# Substitutions in a nanobody against a Rhodobacterales protein

The target is the organic solvent tolerance-like N-terminal domain-containing protein from Rhodobacterales.

Target sequence: MRHYILQSILTIAALAMGPSYAQNTGIALSPIEIDGSESVEVTADNLTVEQNTNSATFEGDAKVVQGELILSAKKITVQYNAEQSAIESVTATTNVMFSNGTEIAEAQSGIYKVSDGTLELSEDVVLIQGINTISGDILHLNLKTSRGKMTGNVKTVFLPKTDQ

Starting nanobody, numbered sequentially along the chain: EVQLLESGGGEVQPGGSLRLSCAASGFTFSSFLMSWYRQAPGKQREWVSTISRQGTTFYAESVKGRFTISRDNAKNTLYLQMSSLRAEDTAVYYCAAAAPKPGTHDIYKYWGQGTLVTVKP

Modelled complex:
């Protein structure tokens, strides 16, 4: 029973994924629940508000927390829309770390686009997912769908299996 | 020459506590993600805990609330404080370090030799 079900699942998955995805296979993350009613906590050593650009910059051990989601960096800049009623984007610079409580990613640069629900981490990107360590040029995360994709010179380091 | 040297393993009764240490040398410790893994006899190695470069901590569900990871960058040492130990925690515990190689697409990944933790019945 289990064997033919597994074969059917594998056959369907292979056909649905197609050959072109083998080189840039998506990364399934633990489910990310973004609850708009959960409070957002931001801490940093310094805060600077720039009215001319509708932005706020948190500098020095800057950290943003919402539920299990954590974004930290040396500098985090929040960009508001023209009406100053909503955040449009969040830019993180230097020693960037992102986590959903289970997976941990580090990079030197990050940008979160609120309308798309997308986070891109770039420069020296490393993702720890269980026993796997994955690197590449850009880690693309969709926080609405909990899907990730590492692109550009992707490398995975894992443990050799023990004999038997 | 890179070394990760675990210590602090031993035998303990259920409900007991142990503190593991991992002394690191040969690399810039503060620039690395540090992790603990464990491997029970006949089982695959599994992730236990990670601490980021900035000190943020993460745990496998099976150890949350019982284990605490920490690092002392001044002493180049990673710690795992284990409490409320169970028979299922019996394993060789490994220290691991990871970081990207700056300006490349490669990864530094280092492993220790492990320290045995035995929780007696």
């Amino acid at each position: 029973m289990r064997h033919y079900i597994l074969q059917s699942i594998l056959t369907i998955a292979a056909l649905a994924m197609g050959p072109s995805y083998a080189q840039n296979t998506g990364i399934a993350l633990s489910p990310i629940e973004i609850d708009g009613s959960e409070s957002v906590e931001v801490t940093a050593d310094n805060l600077t508000v720039e009215q001319n650009t509708n932005s706020a910059t948190f500098e020095g051990d800057a950290k943003v927390v919402q539920g299990e989601l954590i974004l930290s960096a040396k500098k985090i800049t929040v960009q508001y829309n023209a009406e100053q009623s909503a955040i449009e984007s969040v830019t993180a610079t230097t020693n960037v770390m992102f986590s959903n409580g289970t997976e941990i990613a580090e990079a030197q640069s990050g940008i979160y686009k609120v309308s798309d629900g997308t986070l891109e981490l770039s420069e020296d990107v490393v993702l720890i997912q269980g026993i796997n360590t994955i690197s590449g040029d850009i880690l693309h995360l969709n926080l609405k769908t909990s899907r990730g994709k590492m692109t550009g010179n992707v490398k995975t380091v894992f443990l050799p299996k023990t004999d038997q | 020459e890179v070394q990760l040297l675990e210590s602090g393993g031993g035998e303990v009764q259920p409900g007991g506590s142990l503190r593991l240490s991992c002394a690191a040398s040969g690399f810039t410790f503060s620039s690395f993600l540090m992790s603990w893994y464990r491997q029970a006899p006949g089982k695959q190695r599994e992730w236990v805990s990670t601490i980021s470069r900035q000190g943020t901590t993460f745990y496998a569900e099976s150890v949350k609330g019982r284990f605490t990871i920490s690092r002392d960058n001044a002493k180049n040492t990673l710690y795992l404080q284990m409490s409320s130990l169970r028979a299922e925690d019996t394993a060789v515990y490994y220290c691991a370090a990871a970081a990207p190689k700056p300006g490349t697409h490669d990864i530094y990944k280092y492993w220790g030799q492990g320290t045995l933790v035995t929780v007696k019945p």

Every structure and outcome here is a computed prediction that has not been tested by experiment.

## 1. I107W

Problem: Ile107, in the binder's CDR3, rests against target Thr133, Ile134, Ser135 and Val157. What does tryptophan do here?

Solution: Predicted binding is reduced, so the starting design remains the incumbent, the best so far. The mutant cannot be placed reliably on the target. The large indole may not fit where isoleucine does.

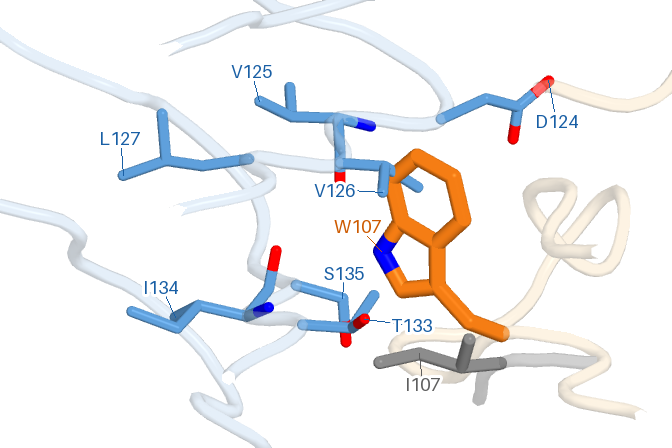
I107W is laid onto the earlier design's pose, with the old side chain gray, the new one orange and target residues, including Thr133, Ile134 and Ser135, blue. Dashes in these pictures mark polar contacts in a single prediction; a bond that most other predictions lack is treated as absent in the text.

## 2. D106W/I107L

Problem: In CDR3, binder Asp106 forms a salt bridge with target Lys155, while binder Ile107 lies against target Thr133 to Ser135 and Val157. How does a mutant with tryptophan at 106 and leucine at 107 fare?

Solution: It is far less likely to bind, by the model, and the incumbent stays. No dependable pose emerges. Losing the salt bridge is a plausible cost, but the effects of the two substitutions cannot be separated.

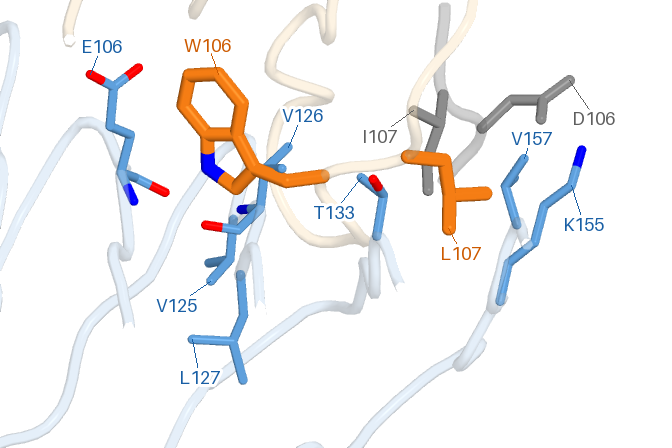
D106W/I107L is laid onto the earlier design's pose, near target Val126, Thr133, Lys155 and Val157.

## 3. F58L/A98V

Problem: Binder Phe58 in CDR2 touches target Met97, Ser99 and Ile104, and binder Ala98 in CDR3 only grazes target Thr133. What follows from leucine at 58 and valine at 98?

Solution: Predicted binding is improved, and this mutant becomes the incumbent. Leu58 contacts target Ser99, Gly101 and Ile104, while Val98 reaches target Ile128. The added hydrophobic contact at 98 may be useful, but this comparison cannot credit either substitution alone.

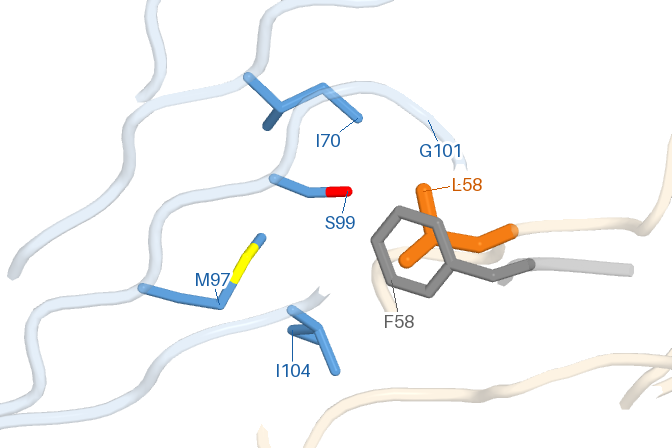
F58L is shown with target Met97, Ser99, Gly101 and Ile104.

## 4. R53K

Problem: Arg53, in the binder's CDR2, makes a salt bridge with target Glu106. Does it matter if lysine supplies the charge?

Solution: The substitution is expected to help and is carried forward. Lys53 makes the same salt bridge, so the contacts do not explain the gain.

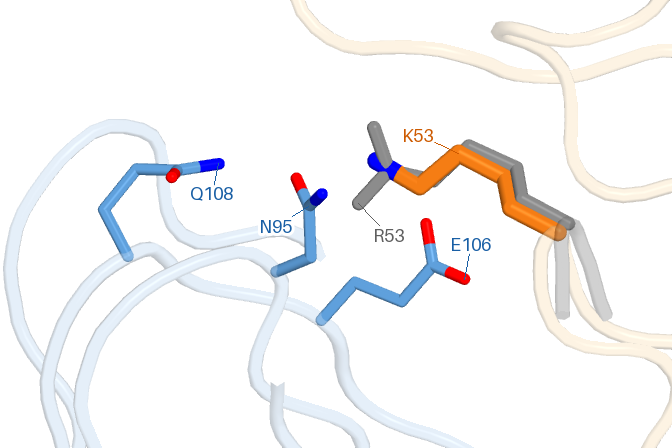
R53K is shown with target Asn95, Glu106 and Gln108.

## 5. S52Y

Problem: Binder Ser52 in CDR2 makes only glancing contact with target Met97, Ile104 and Glu106. What is the effect of tyrosine?

Solution: It is predicted to be harmful, and serine stays. Tyr52 does settle against target Met97 and Glu106. Its ring may crowd the surroundings of the charged glutamate, at a cost that the extra packing does not repay.

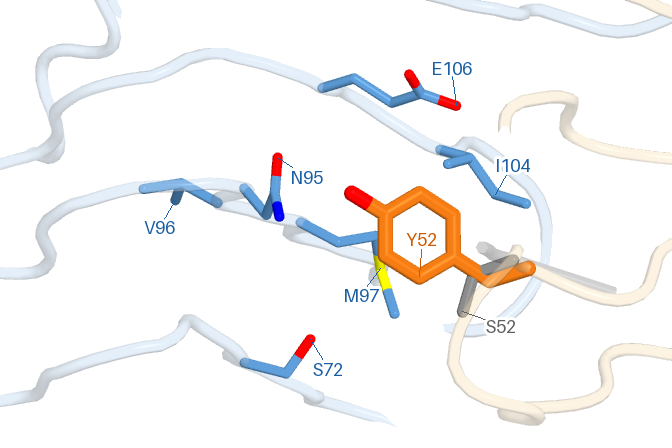
S52Y is shown with target Met97, Ile104 and Glu106.

## 6. I107K

Problem: In the incumbent, binder Ile107 sits against target Thr133, Ser135 and Val157. How does lysine compare?

Solution: Predicted binding is reduced, and isoleucine is kept. Lys107 finds no lasting partner, probably because a flexible, charged chain suits this uncharged patch poorly. Binder Lys101 and Pro102 gain contact with target Asp124, and binder Tyr108 with target Lys155. However, binder Pro100 leaves target Asp124 and Val126, and binder Lys53 loses its salt bridge.

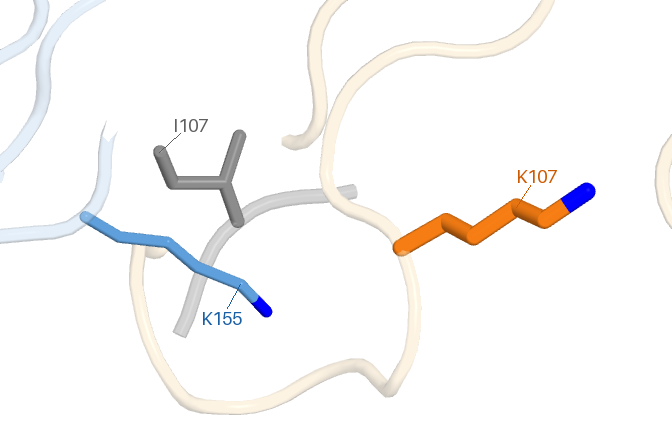
I107K is shown near target Lys155, with the old binder laid onto the new pose.

## 7. L58H

Problem: Binder Leu58 in CDR2 contacts target Ser99, Gly101 and Ile104. What happens with histidine?

Solution: Predicted binding is greatly reduced, so the incumbent stands. His58 touches target Met97, Ser99 and Ile104 and hydrogen-bonds to that serine, while binder Trp111 gains contact with target Pro160. These contacts do not account for so large a loss. One possibility is that the polar imidazole is costly to bury beside methionine and isoleucine.

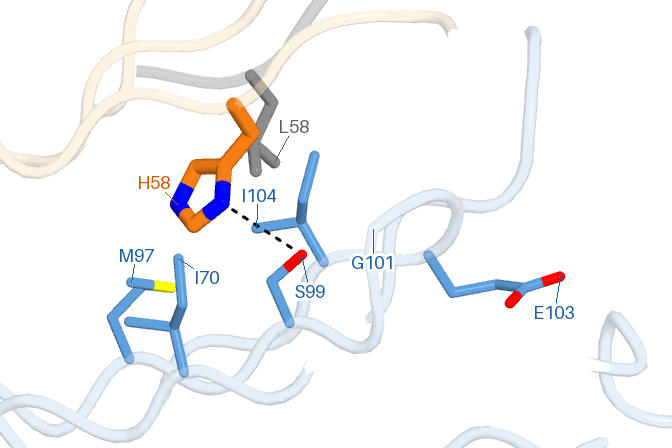
L58H is shown with target Met97, Ser99 and Ile104.

## 8. K109V

Problem: Lys109, in the binder's CDR3, hydrogen-bonds to target Thr133 and the backbone of target Ile131. How does valine fare in its place?

Solution: Valine is expected to hurt and is not adopted. It leans on target Thr133 and Val157, but its side chain cannot form hydrogen bonds, which is the likely cost. The salt bridge from binder Lys53 to target Glu106 also disappears.

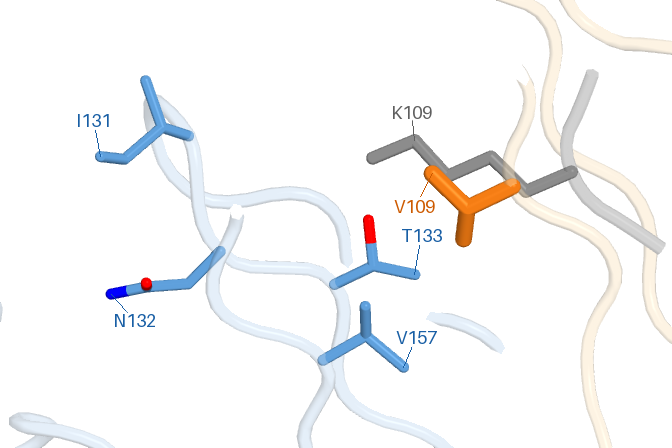
K109V is shown with target Ile131, Asn132, Thr133 and Val157.

## 9. T104K/I107N

Problem: In the binder's CDR3, Thr104 has no consistent target partner, whereas Ile107 touches target Thr133, Ser135 and Val157. What do lysine at 104 and asparagine at 107 do together?

Solution: By the model, this mutant is less likely to bind, and neither substitution is kept. Neither new side chain holds a contact with the target, and binder Thr56 parts from target Ile70. Lost nonpolar packing at 107 is a reasonable explanation, though Lys104 may contribute.

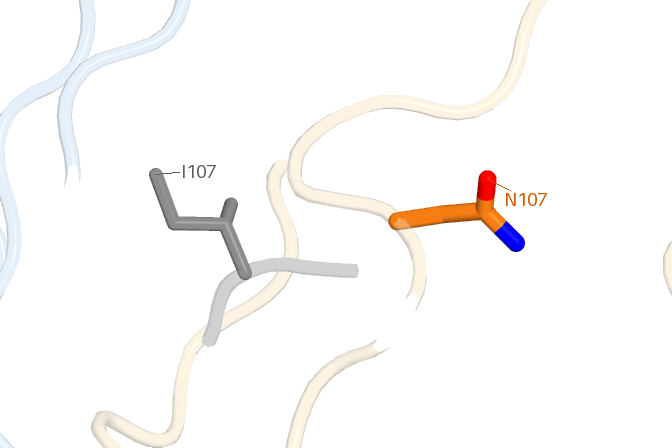
I107N is shown with the old binder laid onto the new pose and no target residue within drawing range.

## 10. K109I

Problem: Binder Lys109 donates hydrogen bonds to target Thr133 and the target backbone at Ile131. What is the result with isoleucine?

Solution: The substitution is predicted to be harmful, and lysine remains. Ile109 touches only target Val157. Elsewhere, binder Leu58 trades target Ser99 for Glu103, and binder Thr50 and Thr56 lose target Ile104 and Ile70, respectively. As with valine, hydrophobic contact seems a poor replacement for lysine's hydrogen bonds.

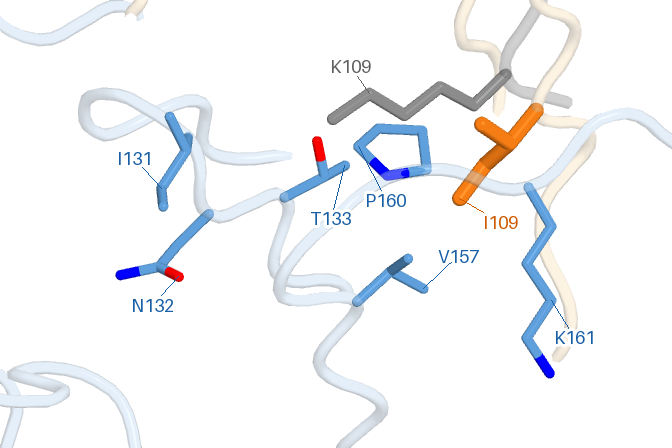
K109I is shown with target Ile131, Thr133 and Val157.

## 11. I107W

Problem: Binder Ile107 lies on target Thr133, Ser135 and Val157. What does tryptophan do now that the incumbent carries R53K/F58L/A98V?

Solution: Predicted binding is again reduced, and the incumbent holds. Trp107 spreads over target Thr133 to Ser135 and Lys155 to Val157, with a hydrogen bond to the Thr156 backbone, but the binder shifts. Among the changes, binder Ser52 gains a hydrogen bond to target Glu106, binder Leu33 leaves that glutamate, and binder Tyr37 loses its hydrogen bond to the backbone of target Gly130. The indole seems to fit only by disturbing the wider interface.

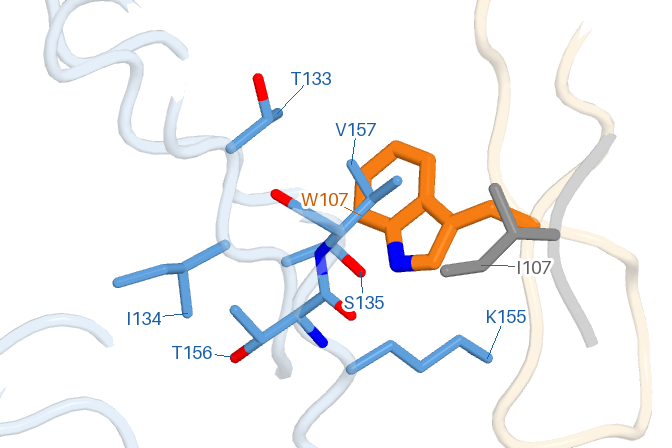
I107W is shown with target Thr133 to Ser135 and Lys155 to Val157, with the old binder laid onto the new pose.

## 12. Q54H

Problem: Binder Gln54 in CDR2 just brushes target Asn95 and Met97. How does histidine compare?

Solution: It is expected to hurt, so glutamine is retained. His54 rests against target Asn95, while binder Thr56 loses contact with target Ile70. The ring may nudge the loop, but the contacts offer no firm explanation.

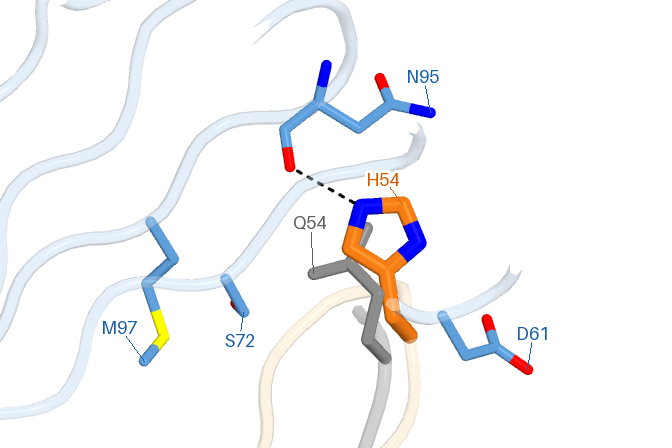
Q54H is shown with target Asp61, Ser72, Asn95 and Met97.

## 13. L33Y

Problem: Leu33, in the binder's CDR1, lies against target Ile104, Glu106 and Ile128. What does tyrosine change?

Solution: The model makes this mutant less likely to bind, and leucine stays. Tyr33 keeps those neighbors and adds a hydrogen bond to target Glu106, but binder Thr56 loses target Ile70. A larger, more polar side chain may sit awkwardly beside the isoleucines despite the new bond.

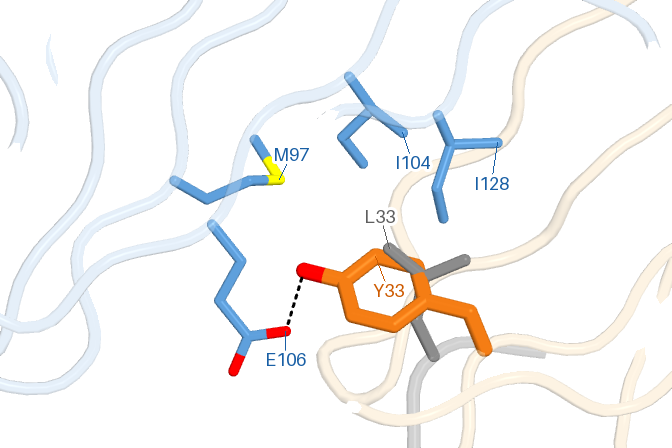
L33Y is shown with target Met97, Ile104, Glu106 and Ile128.

## 14. L33R

Problem: Binder Leu33 touches the target's acidic Glu106 as well as its nonpolar Ile104 and Ile128. How does arginine fare?

Solution: Predicted binding is sharply reduced, leaving the incumbent in place. The model gives no trustworthy pose from which to read contacts. Bulk and buried charge beside the isoleucines probably outweigh any attraction to the glutamate.

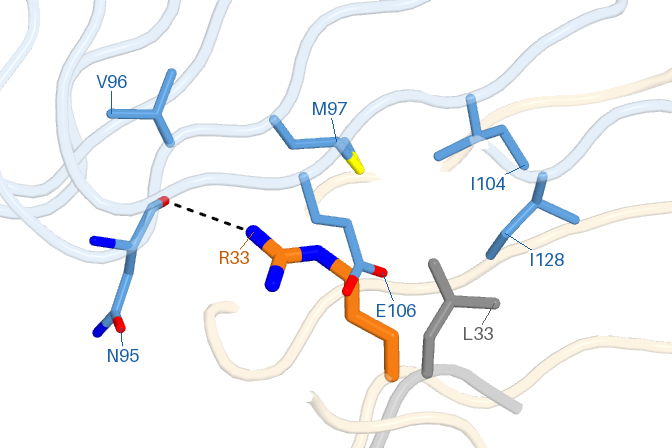
L33R is shown with target Met97, Ile104, Glu106 and Ile128.

## 15. P100V

Problem: Binder Pro100 in CDR3 contacts target Asp124 and Val126. What is the effect of valine?

Solution: The substitution is predicted to be helpful and joins the incumbent. Val100 keeps the same partners. Nearby, the backbone of binder Thr104 gains a hydrogen bond to target Lys155. Binder His105 now touches target Gly136 and exchanges packing against target Asn153 for a hydrogen bond to its backbone. Removing proline's constraint may let the loop settle more favorably.

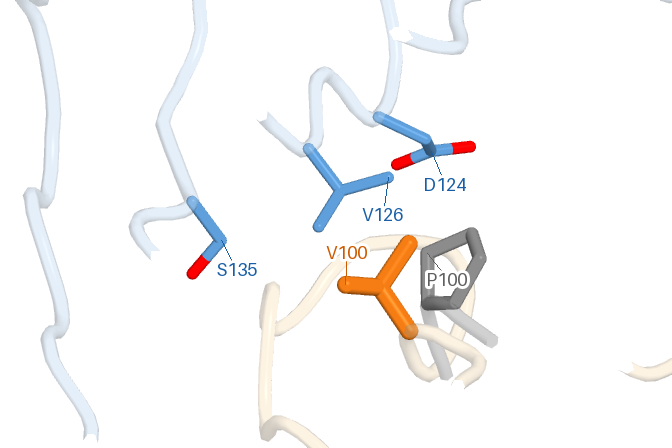
P100V is shown with target Asp124, Val126 and Ser135.

## 16. L58F

Problem: Binder Leu58 in CDR2 now touches target Ser99 and Ile104. What happens when phenylalanine returns?

Solution: Predicted binding is improved, and the mutant becomes the incumbent. Phe58 covers target Ile70, Met97, Ser99 and Ile104. Binder Leu33 and Ser52 gain target Met97, and binder Trp47 gains target Ile104. Meanwhile, binder Leu33 leaves target Ile128, and binder Thr56 leaves target Ile70 and Met97. The ring probably fills this hydrophobic patch better than leucine. This suggests that A98V drives the gain in mutant 3, although the backgrounds differ.

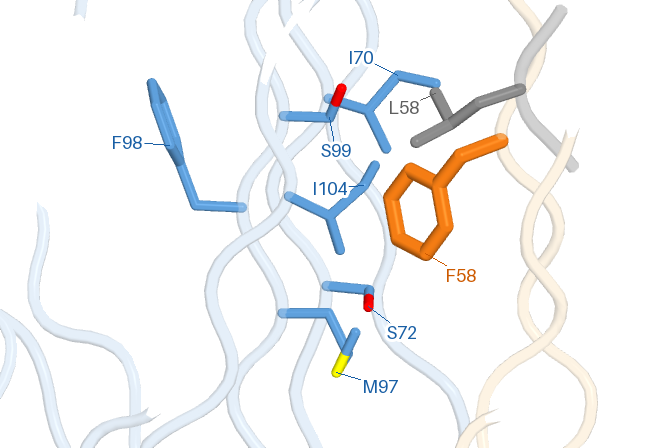
L58F is shown with target Ile70, Met97, Ser99 and Ile104.

## What this target wants from a binder

The best design overall is mutant 16, which differs from the start by R53K/A98V/P100V. By the model, it is far more likely to bind than the start, and its interface is predicted with confidence.

Final sequence: EVQLLESGGGEVQPGGSLRLSCAASGFTFSSFLMSWYRQAPGKQREWVSTISKQGTTFYAESVKGRFTISRDNAKNTLYLQMSSLRAEDTAVYYCAAVAVKPGTHDIYKYWGQGTLVTVKP

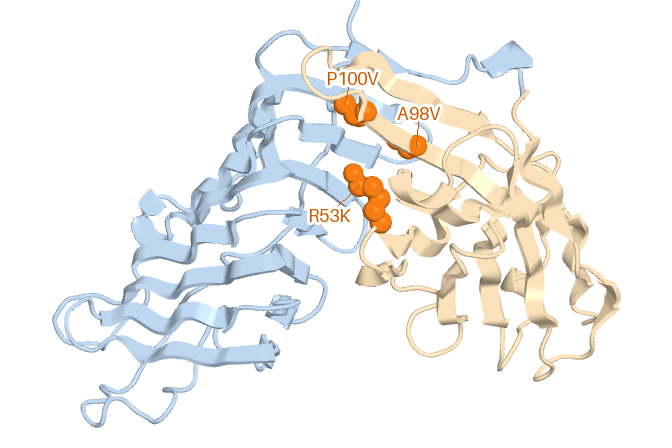
The final complex is shown with the target pale blue, the binder pale orange and the side chains of R53K/A98V/P100V as orange spheres.

In the binder's CDR3, the predictions favor a compact hydrophobic isoleucine at 107, lying across the target strands that carry Thr133 to Ser135 and Lys155 to Val157. Polar contacts flank it: binder His105 bonds to target Ser135, Asp137 and Asn153, binder Asp106 pairs with target Lys155, and binder Lys109 bonds to target Ile131 and Thr133. Valine is favored at binder position 100, and probably at 98.

Around target Met97, Ile104 and Glu106, the predictions favor a binder with a nonpolar aromatic ring at 58, leucine at 33 and lysine at 53 to pair with the glutamate. Binder framework residues Tyr37, Arg45 and Trp111 gather around target Ile131, though no mutant tests them.

The predictions disfavor binders with tryptophan or polar side chains at 107, branched hydrophobic ones at 109, large polar ones at 33, tyrosine at 52, or histidine at 54 or 58. Several of these add packing or a hydrogen bond and still lower predicted binding, so each new contact has to be weighed against its effect on the whole interface.